# Design review: a minibinder against an archaeal rubredoxin

A tryptophan just short of the target's C-terminus marks this site. On one side lies a helical face of hydrophobic and basic side chains, and on the other a strand and loops bearing exposed tyrosines. The target is a rubredoxin from unclassified archaea, possibly one domain of the protein, and the binder has 80 residues. All structures and binding effects here are inferred by computation, not observed.

Target sequence: MVLYQCQNCGYVSDYAVTVCPKCGSKNIKKFSGKEEKLIKKSRKTNYLHMKLTRFLVKIKKYAENGVKENLDPACVKIFKEVEHNCYESYQKIVAELQTHMKGKKWG

Starting binder: SAEEFLERLEKLSPPELLAAAMSYGEMQRLLFLFLVDVDDVDGFIAEVEEIFRKAAAKLPPEQRRRVEKFLAYIVRFLRD

Predicted structure:
């Protein structure tokens, strides 16, 4: 299927449209075959990034609870390290997905 | 947040929901913005299913299937 983009608001349709259903603009452009291929190829990668953010949020919550339990310094150290690693990974994924949204790896 | 997503969905007409379902990028953007941190998965899915069912019933079969695929995508994201 050919992808179509509203030039006013950036809405990308998987189906032919003459009027953007999001903003009402008639300024609709087909993607080139190369652009379309990259966008469709990126969809699985973007999904995996999003699933990772969901899992990282949950893991981070458990680590935070482990810190609050405060059983001993060794456990607290491990929980804090896991919490930090989850936050760092989360931030890297958010930054990467933001670049995908700006750079034709999203649609 | 999950609450913001439900609020948005309740305000959508059936054609507006279809517009989201016709756009893979819009579906993924909504998942990213609102659904990463859903705690009560089963309760949230039940609310979303009801909204989708009501809107899909007002659409022709071809369009209904597209909206149902969007719902299935949400469920998969939350449960997998």
């Amino acid at each position: 299927m050919v992808l179509y983009q509203c030039q006013n608001c950036g809405y990308v349709s998987d189906y032919a449209v003459t009027v953007c259903p999001k903003c009402g603009s008639k300024n609709i452009k087909k993607f080139s075959g190369k652009e379309e291929k990259l966008i469709k190829k990126s969809r699985k990668t973007n999904y995996l990034h999003m699933k990772l953010t969901r899992f990282l949020v949950k893991i981070k919550k458990y680590a935070e609870n482990g810190v609050k339990e405060n059983l001993d310094p060794a456990c607290v150290k491990i929980f804090k390290e896991v919490e930090h690693n989850c936050y760092e990974s989360y931030q890297k994924i958010v930054a990467e997905l933001q670049t995908h949204m700006k750079g034709k790896k999203w649609g | 947040s999950a609450e913001e997503f439900l609020e948005r969905l309740e305000k959508l007409s059936p054609p507006e929901l279809l517009a989201a379902a016709m756009s893979y990028g819009e579906m993924q953007r909504l998942l990213f913005l609102f659904l990463v941190d859903v705690d009560d998965v089963d309760g949230f899915i039940a609310e979303v299913e009801e909204i989708f069912r009501k809107a899909a019933a007002k659409l022709p079969p071809e369009q209904r299937r597209r909206v149902e695929k969007f719902l299935a995508y949400i469920v998969r994201f939350l449960r997998d």

Each trial mutates the binder and is compared with the working design, the best so far, which is initially the starting binder.

## Trial 1: V38→Y + L78→V

Binder loop residue V38 and helix 5 residue L78 both make backbone hydrogen bonds with target R54. Applied to the working design, this pair is predicted to be roughly binding-neutral, and it is not kept. Both bonds disappear: Y38 rests against R54, while V78 only grazes it. The ring's packing may offset the lost polar contacts.

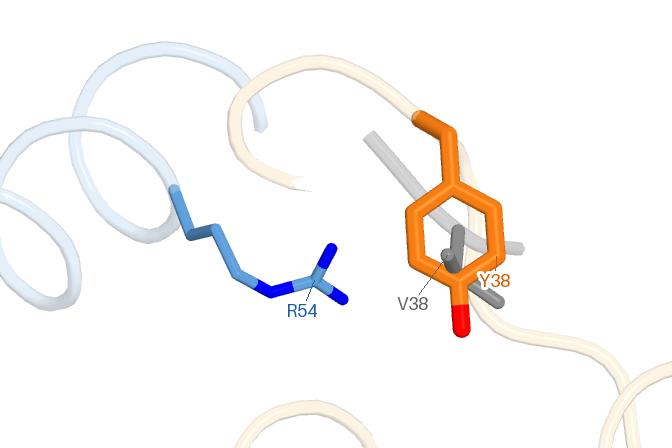
V38→Y beside target R54, with the old side chain gray, the new one orange and target residues blue. Here and below, any dashes link polar atoms that lie close in one sampled model; some don't hold up in repeat predictions, and the text doesn't count them.

## Trial 2: F32→A + Y73→D

F32, in helix 3, lies against target M50, V94, L97 and M101, and Y73, in helix 5, against target Y47. With these mutations, the binder is expected to bind less strongly. A32 reaches only M50, and D73 makes no lasting contact. Lost hydrophobic burial is the likely cost, though either ring could account for it.

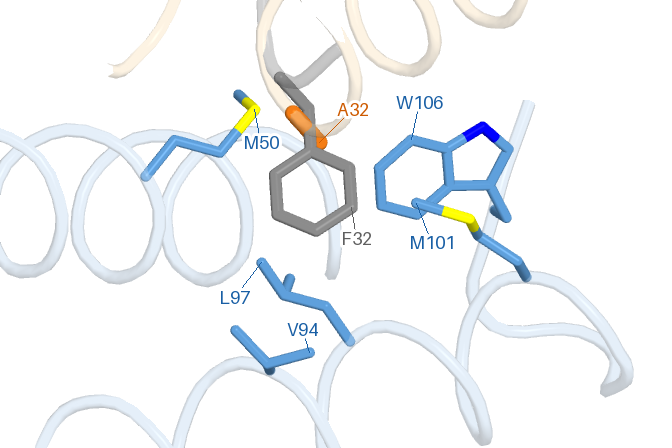
F32→A with target M50, V94, L97, M101 and W106.

## Trial 3: R29→L + F77→I

R29, in helix 3, sits near the like charge of target K22. F77, in helix 5, spans target Y47, M50, K51 and R54. Introduced together, the mutations greatly impair predicted binding. The binder shifts, L29 finds no stable partner, and I77 stops packing against K51 and R54. Isoleucine probably covers too little surface, and removing the charge repulsion does not rescue the pair.

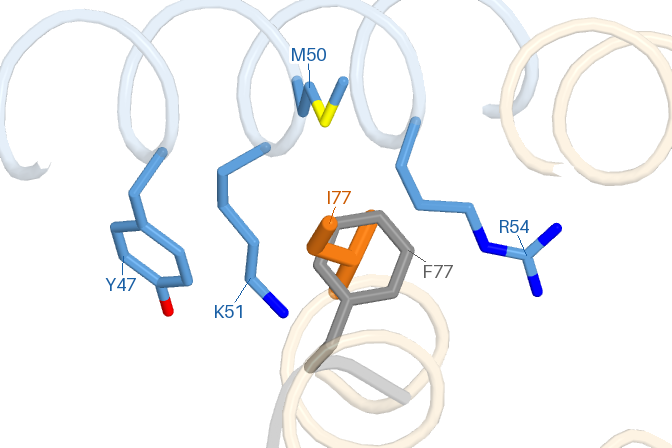
F77→I with target Y47, M50, K51 and R54.

## Trial 4: A19→F + D37→I

A19, in helix 2, touches target P21 and makes a backbone hydrogen bond with Y11. Loop residue D37 touches target V57 and forms a salt bridge with K61. Predicted affinity after this pair is reduced. F19 packs against target Y11, P21 and K22 but loses the hydrogen bond, and I37 disengages. The bulky ring may displace the neighboring backbone, since binder M22 also loses its bond to target D14.

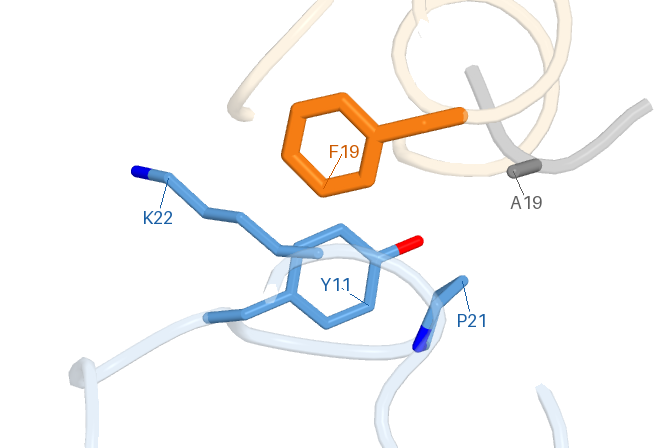
A19→F with target Y11, P21 and K22.

## Trial 5: A19→P + R29→W

These mutations replace the alanine bonded to target Y11 and the arginine near target K22. In the model, they disfavor binding. W29 gains packing against target M101 and W106, but P19 loses hold, and binder M22 and S23 lose their bonds to target D14 and V12. Proline has no amide hydrogen and restricts the backbone, which may unsettle this edge.

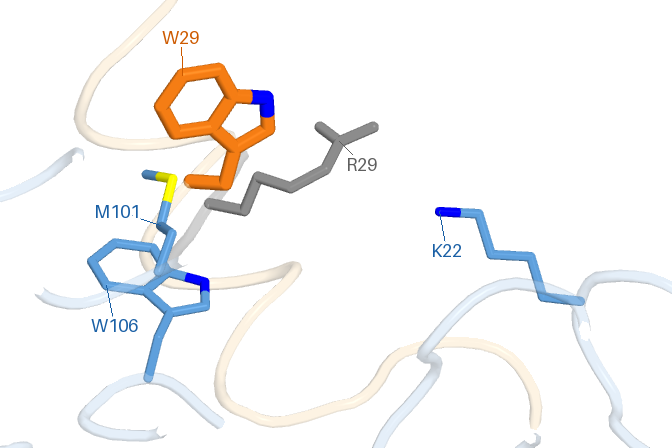
R29→W with target K22, M101 and W106.

## Trial 6: F32→H + F77→H

Both phenylalanines touch target M50, with F32 extending toward L97 and F77 toward Y47. With histidines in their place, the binder is predicted to bind far less strongly. No reliable pose emerges, so new contacts cannot be assigned. A smaller, more polar ring plausibly suits these hydrophobic surfaces poorly.

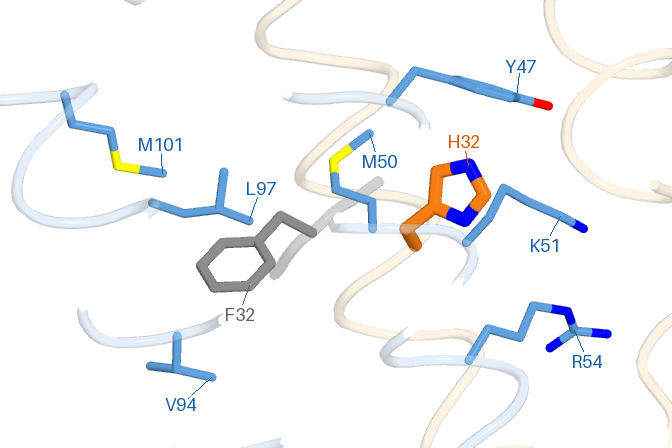
F32→H, with the variant laid onto the earlier pose, among target Y47, M50, K51, R54, V94, L97 and M101.

## Trial 7: E26→D + D80→R

E26, in helix 3, forms a salt bridge with target K22, and terminal D80 makes a backbone hydrogen bond with target K51. The mutations have little effect on computed binding and are not kept. D26 retains the bridge and touches target Y11, while R80 retains the backbone bond. Preserving both interactions probably explains the tolerance, even with a charge reversal.

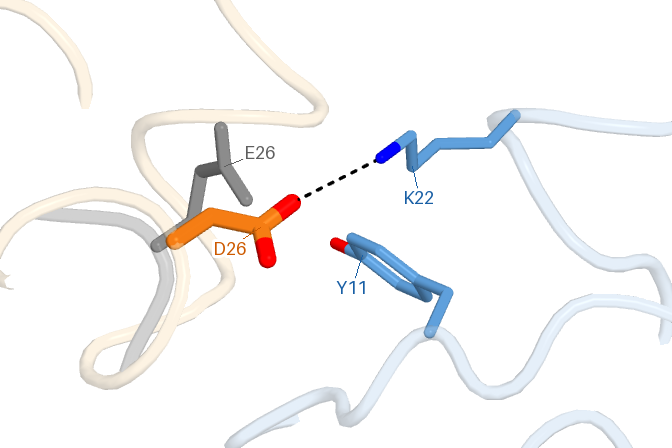
E26→D with target Y11 and K22.

## Trial 8: L35→Y + V41→I

Loop residue L35 and helix 4 residue V41 only brush target R54. After these mutations, modelled affinity is reduced. Y35 reaches target V57, and I41 has no persistent contact. The contacts do not explain the decline.

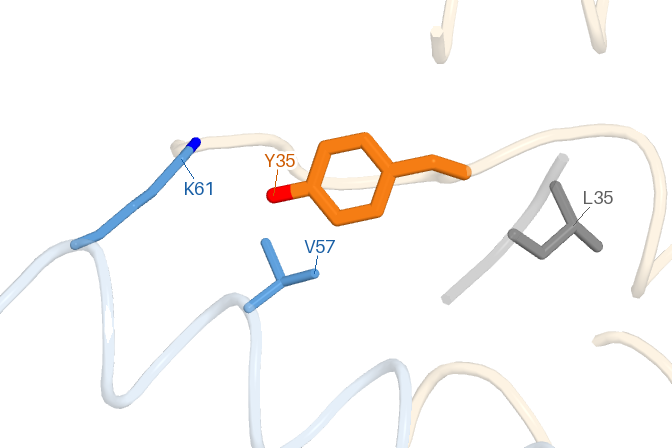
L35→Y, with the old binder laid onto the new pose, beside target V57 and K61.

## Trial 9: A19→N + Y73→V

A19 contacts target Y11 and P21, while Y73 leans on target Y47. Applied to the working design, the pair is predicted to disfavor binding. N19 preserves alanine's contacts, but V73 loses Y47, and binder M22 loses its bond to target D14. As in trial 2, removing the ring at position 73 is a plausible contributor.

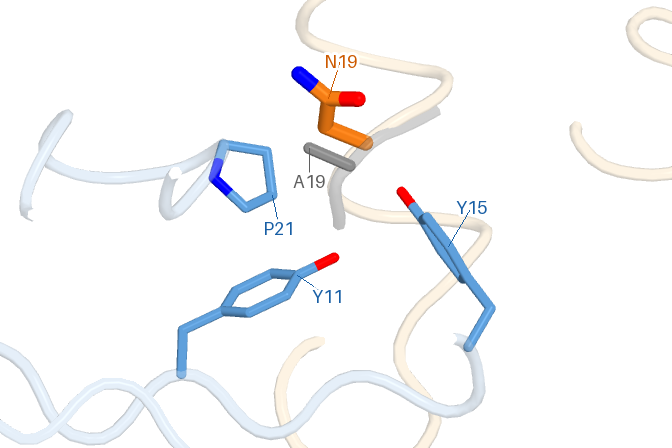
A19→N with target Y11, Y15 and P21.

## Trial 10: A19→T + D37→K

A19 again starts beside target Y11 and P21, and D37 beside target V57 and K61. So edited, the binder is expected to bind more strongly, and it becomes the working design.

T19 keeps the backbone bond while packing against target Y11, P21 and K22. K37 gives up the salt bridge, and binder D42 forms one with target R54. Trial 4 shows a similar exchange of bridges but loses the Y11 bond, so threonine's advantage may be added packing with that bond intact. Neither mutation is tested alone.

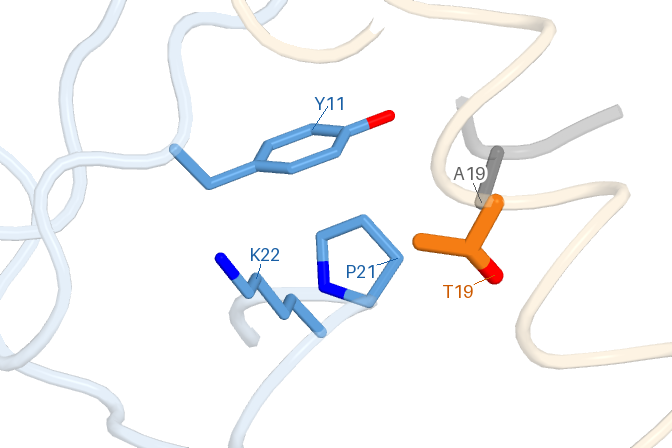
A19→T with target Y11, P21 and K22.

## Trial 11: Y24→E + G25→S

Early in helix 3, Y24 lies against target R43, and G25 makes backbone hydrogen bonds with target W106 and G107. Introducing the pair leaves predicted binding about the same, and it is not kept. E24 still touches R43 and adds a backbone bond with target D14. S25 keeps the W106 bond but trades the G107 bond for packing against target V12 and G107. Gains and losses may cancel.

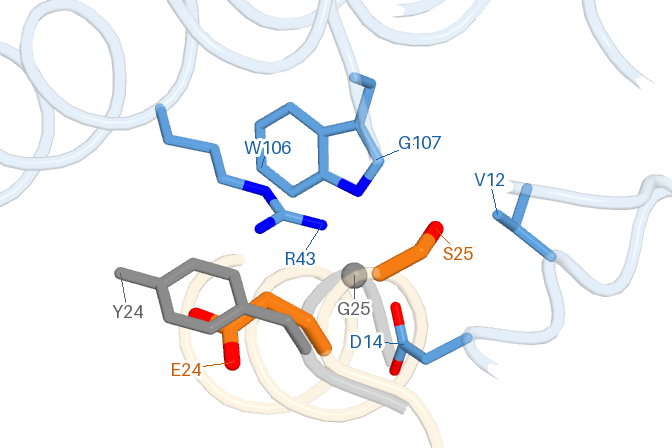
Y24→E + G25→S with target V12, D14, R43, W106 and G107.

## Trial 12: R29→V + L35→F

In the working design, R29 rests on target M101 and W106, still near K22, and L35 touches target M50. Computed affinity after these mutations is sharply reduced. V29 retains only W106, while F35 exchanges M50 for a backbone bond with target R54. Binder D42 and L78 lose their bridge and packing with R54. Valine may be too short, or phenylalanine may rearrange the loop.

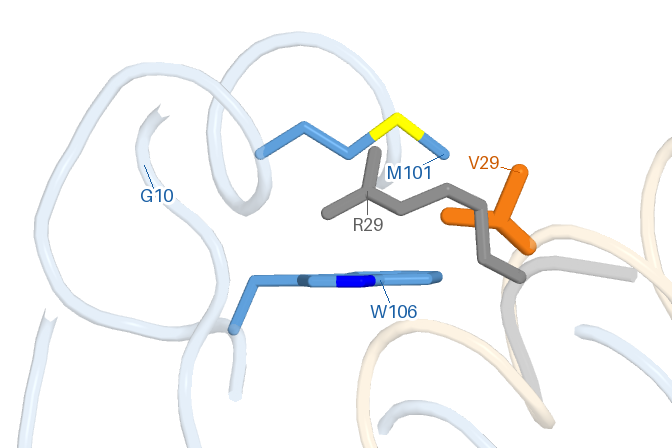
R29→V with target G10, M101 and W106.

## Trial 13: Y24→E + F34→Y

Y24 packs against target R43, while F34, also in helix 3, has no consistent target contact. The pair is predicted to favor binding, and both mutations are carried forward.

E24 forms a salt bridge with R43 and a backbone bond with target D14, despite D14's like charge. Binder M22 regains its bond to D14, and F32 its contact with target V94. Y34 stays off the interface. The bridge, absent in trial 11 where serine replaces G25, is a plausible benefit, but an indirect effect of Y34 cannot be excluded.

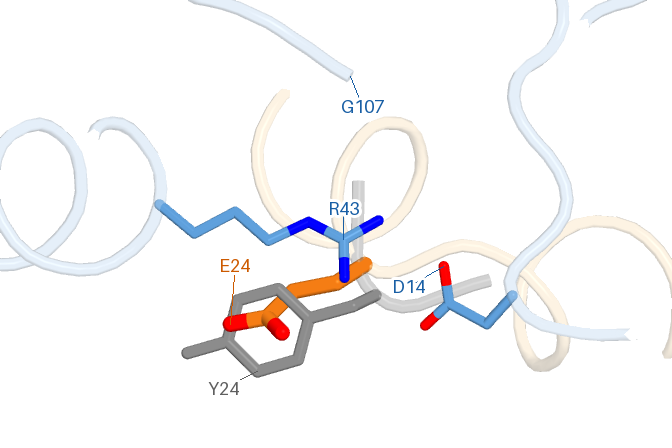
Y24→E with target D14, R43 and G107.

## Trial 14: R29→F + R66→S

R29 now only skims target M101 and W106, and R66, in helix 5, lies against target Y15. With these mutations, the binder is expected to bind much less strongly. F29 packs against M101, but S66 loses Y15, and binder M22 and E24 both lose their backbone bonds with target D14. The long arginine at 66 may help brace this edge, although position 29 could also be responsible.

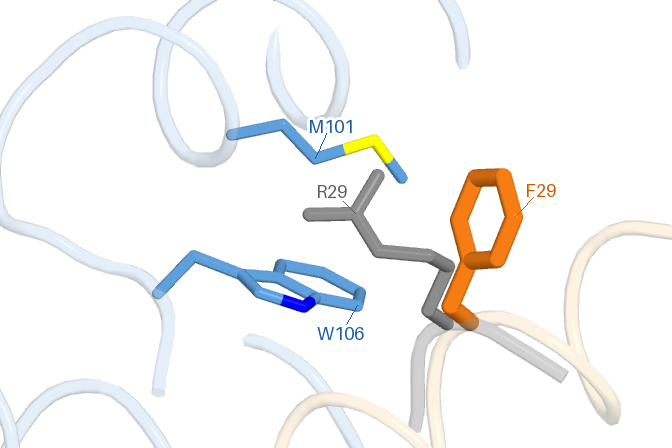
R29→F with target M101 and W106.

## Trial 15: S23→K + E24→Q

Loop residue S23 touches target Y11 and hydrogen-bonds to the backbone of V12, while E24 engages target R43 and D14. The mutations severely impair modelled binding. K23 bonds to Y11 instead of V12, and Q24 touches R43 without the salt bridge or the D14 bond. Binder T19 also loses contacts with target Y11, P21 and K22. Crowding by lysine and loss of the negative charge are both plausible causes.

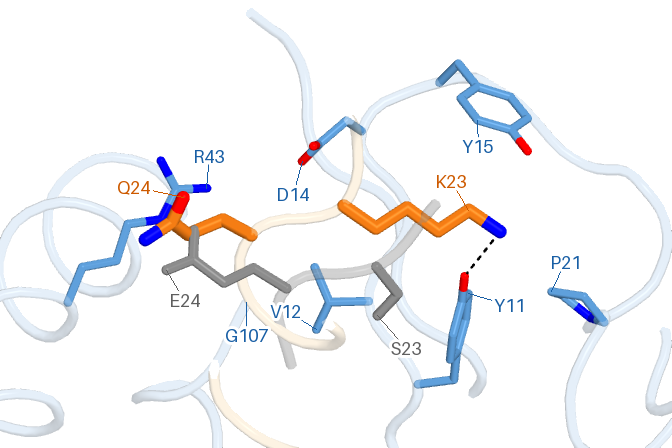
S23→K + E24→Q with target Y11, V12, D14, Y15, P21, R43 and G107.

## Trial 16: V36→L + R76→K

Loop residue V36 touches target M50 and makes a backbone bond with R54, while R76, in helix 5, grazes target Y47 and K51. Predicted affinity after this pair is improved, and it joins the working design. L36 keeps M50 without the R54 bond, and K76 remains peripheral. Leucine may fit the hydrophobic surface better, but the contacts offer no clear explanation.

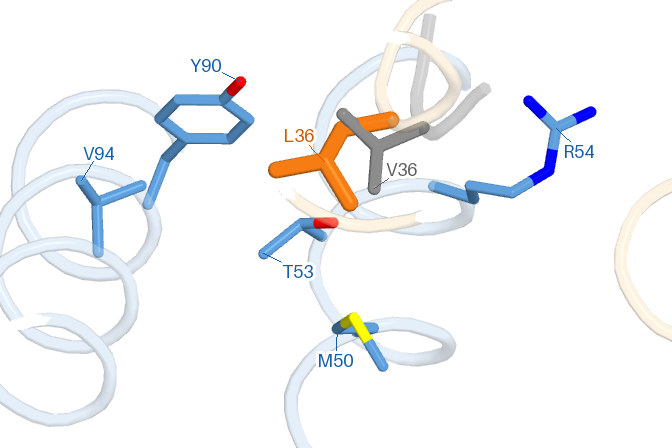
V36→L with target M50, T53, R54, Y90 and V94.

## Trial 17: M22→H + S23→Y

M22, in helix 2, touches target Y15 and pairs its backbone with that of D14. S23 contacts target Y11 and bonds to V12. In the model, these mutations strongly disfavor binding. H22 keeps only Y15, and Y23 spreads over target Y11, V12 and S13, bonding to S13. The V12 bond and the D14 bonds from binder positions 22 and 24 disappear. As in trial 15, a large residue at 23 may obstruct the close backbone approach.

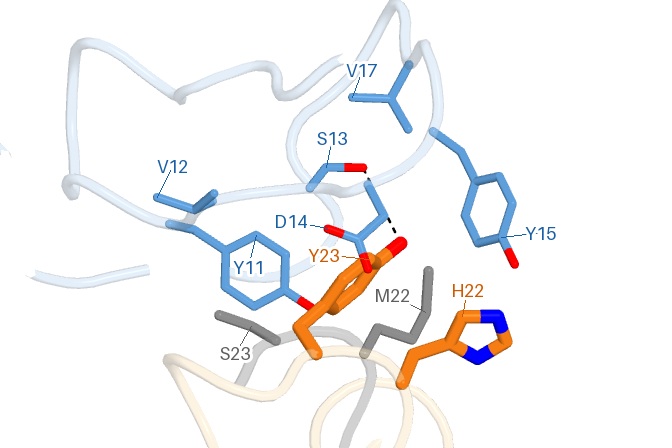
M22→H + S23→Y with target Y11, V12, S13, D14, Y15 and V17.

## Trial 18: L31→H + F77→Y

L31, in helix 3, and F77 both press against target M50, with F77 also covering Y47, K51 and R54. So edited, the binder is predicted to bind far less strongly, and it has no dependable pose. Both mutations bring polar groups to a hydrophobic contact, where burying them may be costly. Their separate effects are unknown.

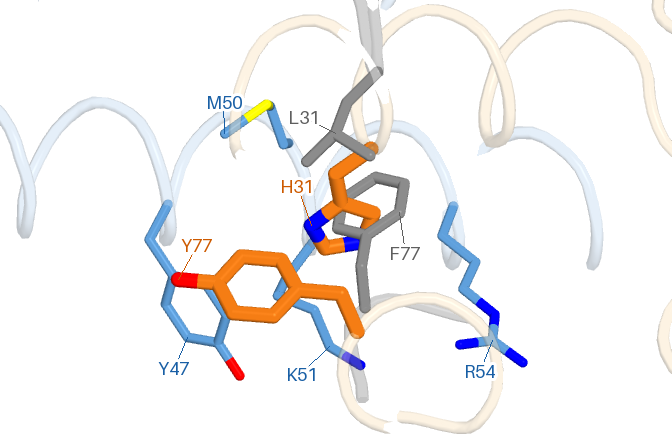
L31→H + F77→Y with target Y47, M50, K51 and R54.

## Trial 19: Q28→W + L78→Q

Q28, in helix 3, hydrogen-bonds to the backbone of target R43 and packs against R43, M50 and W106. L78 makes a backbone bond with target R54. The pair greatly impairs computed binding. W28 keeps M50 and W106 but loses R43, and Q78 merely brushes target K51. Binder L31 also loses M50, suggesting that tryptophan crowds its neighbors while forfeiting glutamine's hydrogen bond.

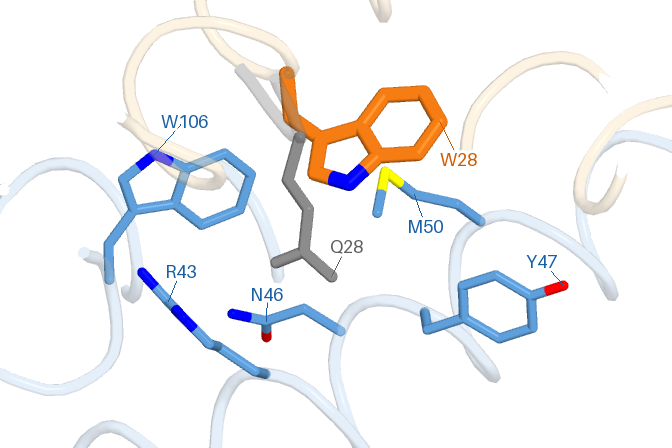
Q28→W with target R43, N46, Y47, M50 and W106.

## The final design and what the target wants

The best design comes from trial 16 and carries A19→T + Y24→E + F34→Y + V36→L + D37→K + R76→K. It is predicted to bind far better than the starting binder, with a confidently modelled interface.

Final binder: SAEEFLERLEKLSPPELLTAAMSEGEMQRLLFLYLLKVDDVDGFIAEVEEIFRKAAAKLPPEQRRRVEKFLAYIVKFLRD

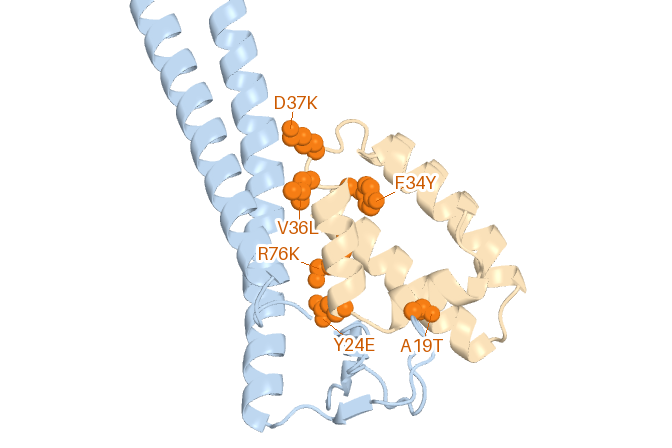
The final complex, with the target pale blue, the binder pale orange and side chains that differ from the start as orange spheres.

Because every trial pairs mutations, preferences at single positions remain inferences. On the helical face, the predictions favor hydrophobic coverage: binder L31, L36 and F77 around target M50, F32 against target V94, L97, M101 and W106, and Y73 against target Y47. Binder Q28 suits the border, where it both packs and bonds to the backbone of target R43.

Along the strand and loops, they favor compact residues and close backbone contact: threonine at 19 beside target Y11, serine at 23 beside V12, and glycine at 25 beside W106 and G107. Binder M22 and R66 cover target Y15. Acidic side chains at 24 and 26 complement target R43 and K22, as binder D39 does target K61, while positions 38 and 80 appear tolerant.

The predictions argue against shrinking the rings at 32, 73 and 77, adding polar groups around target M50, or placing bulky residues at 23 and 28. They also favor keeping binder R29, since every hydrophobic replacement tried there belongs to a pair with weaker predicted binding.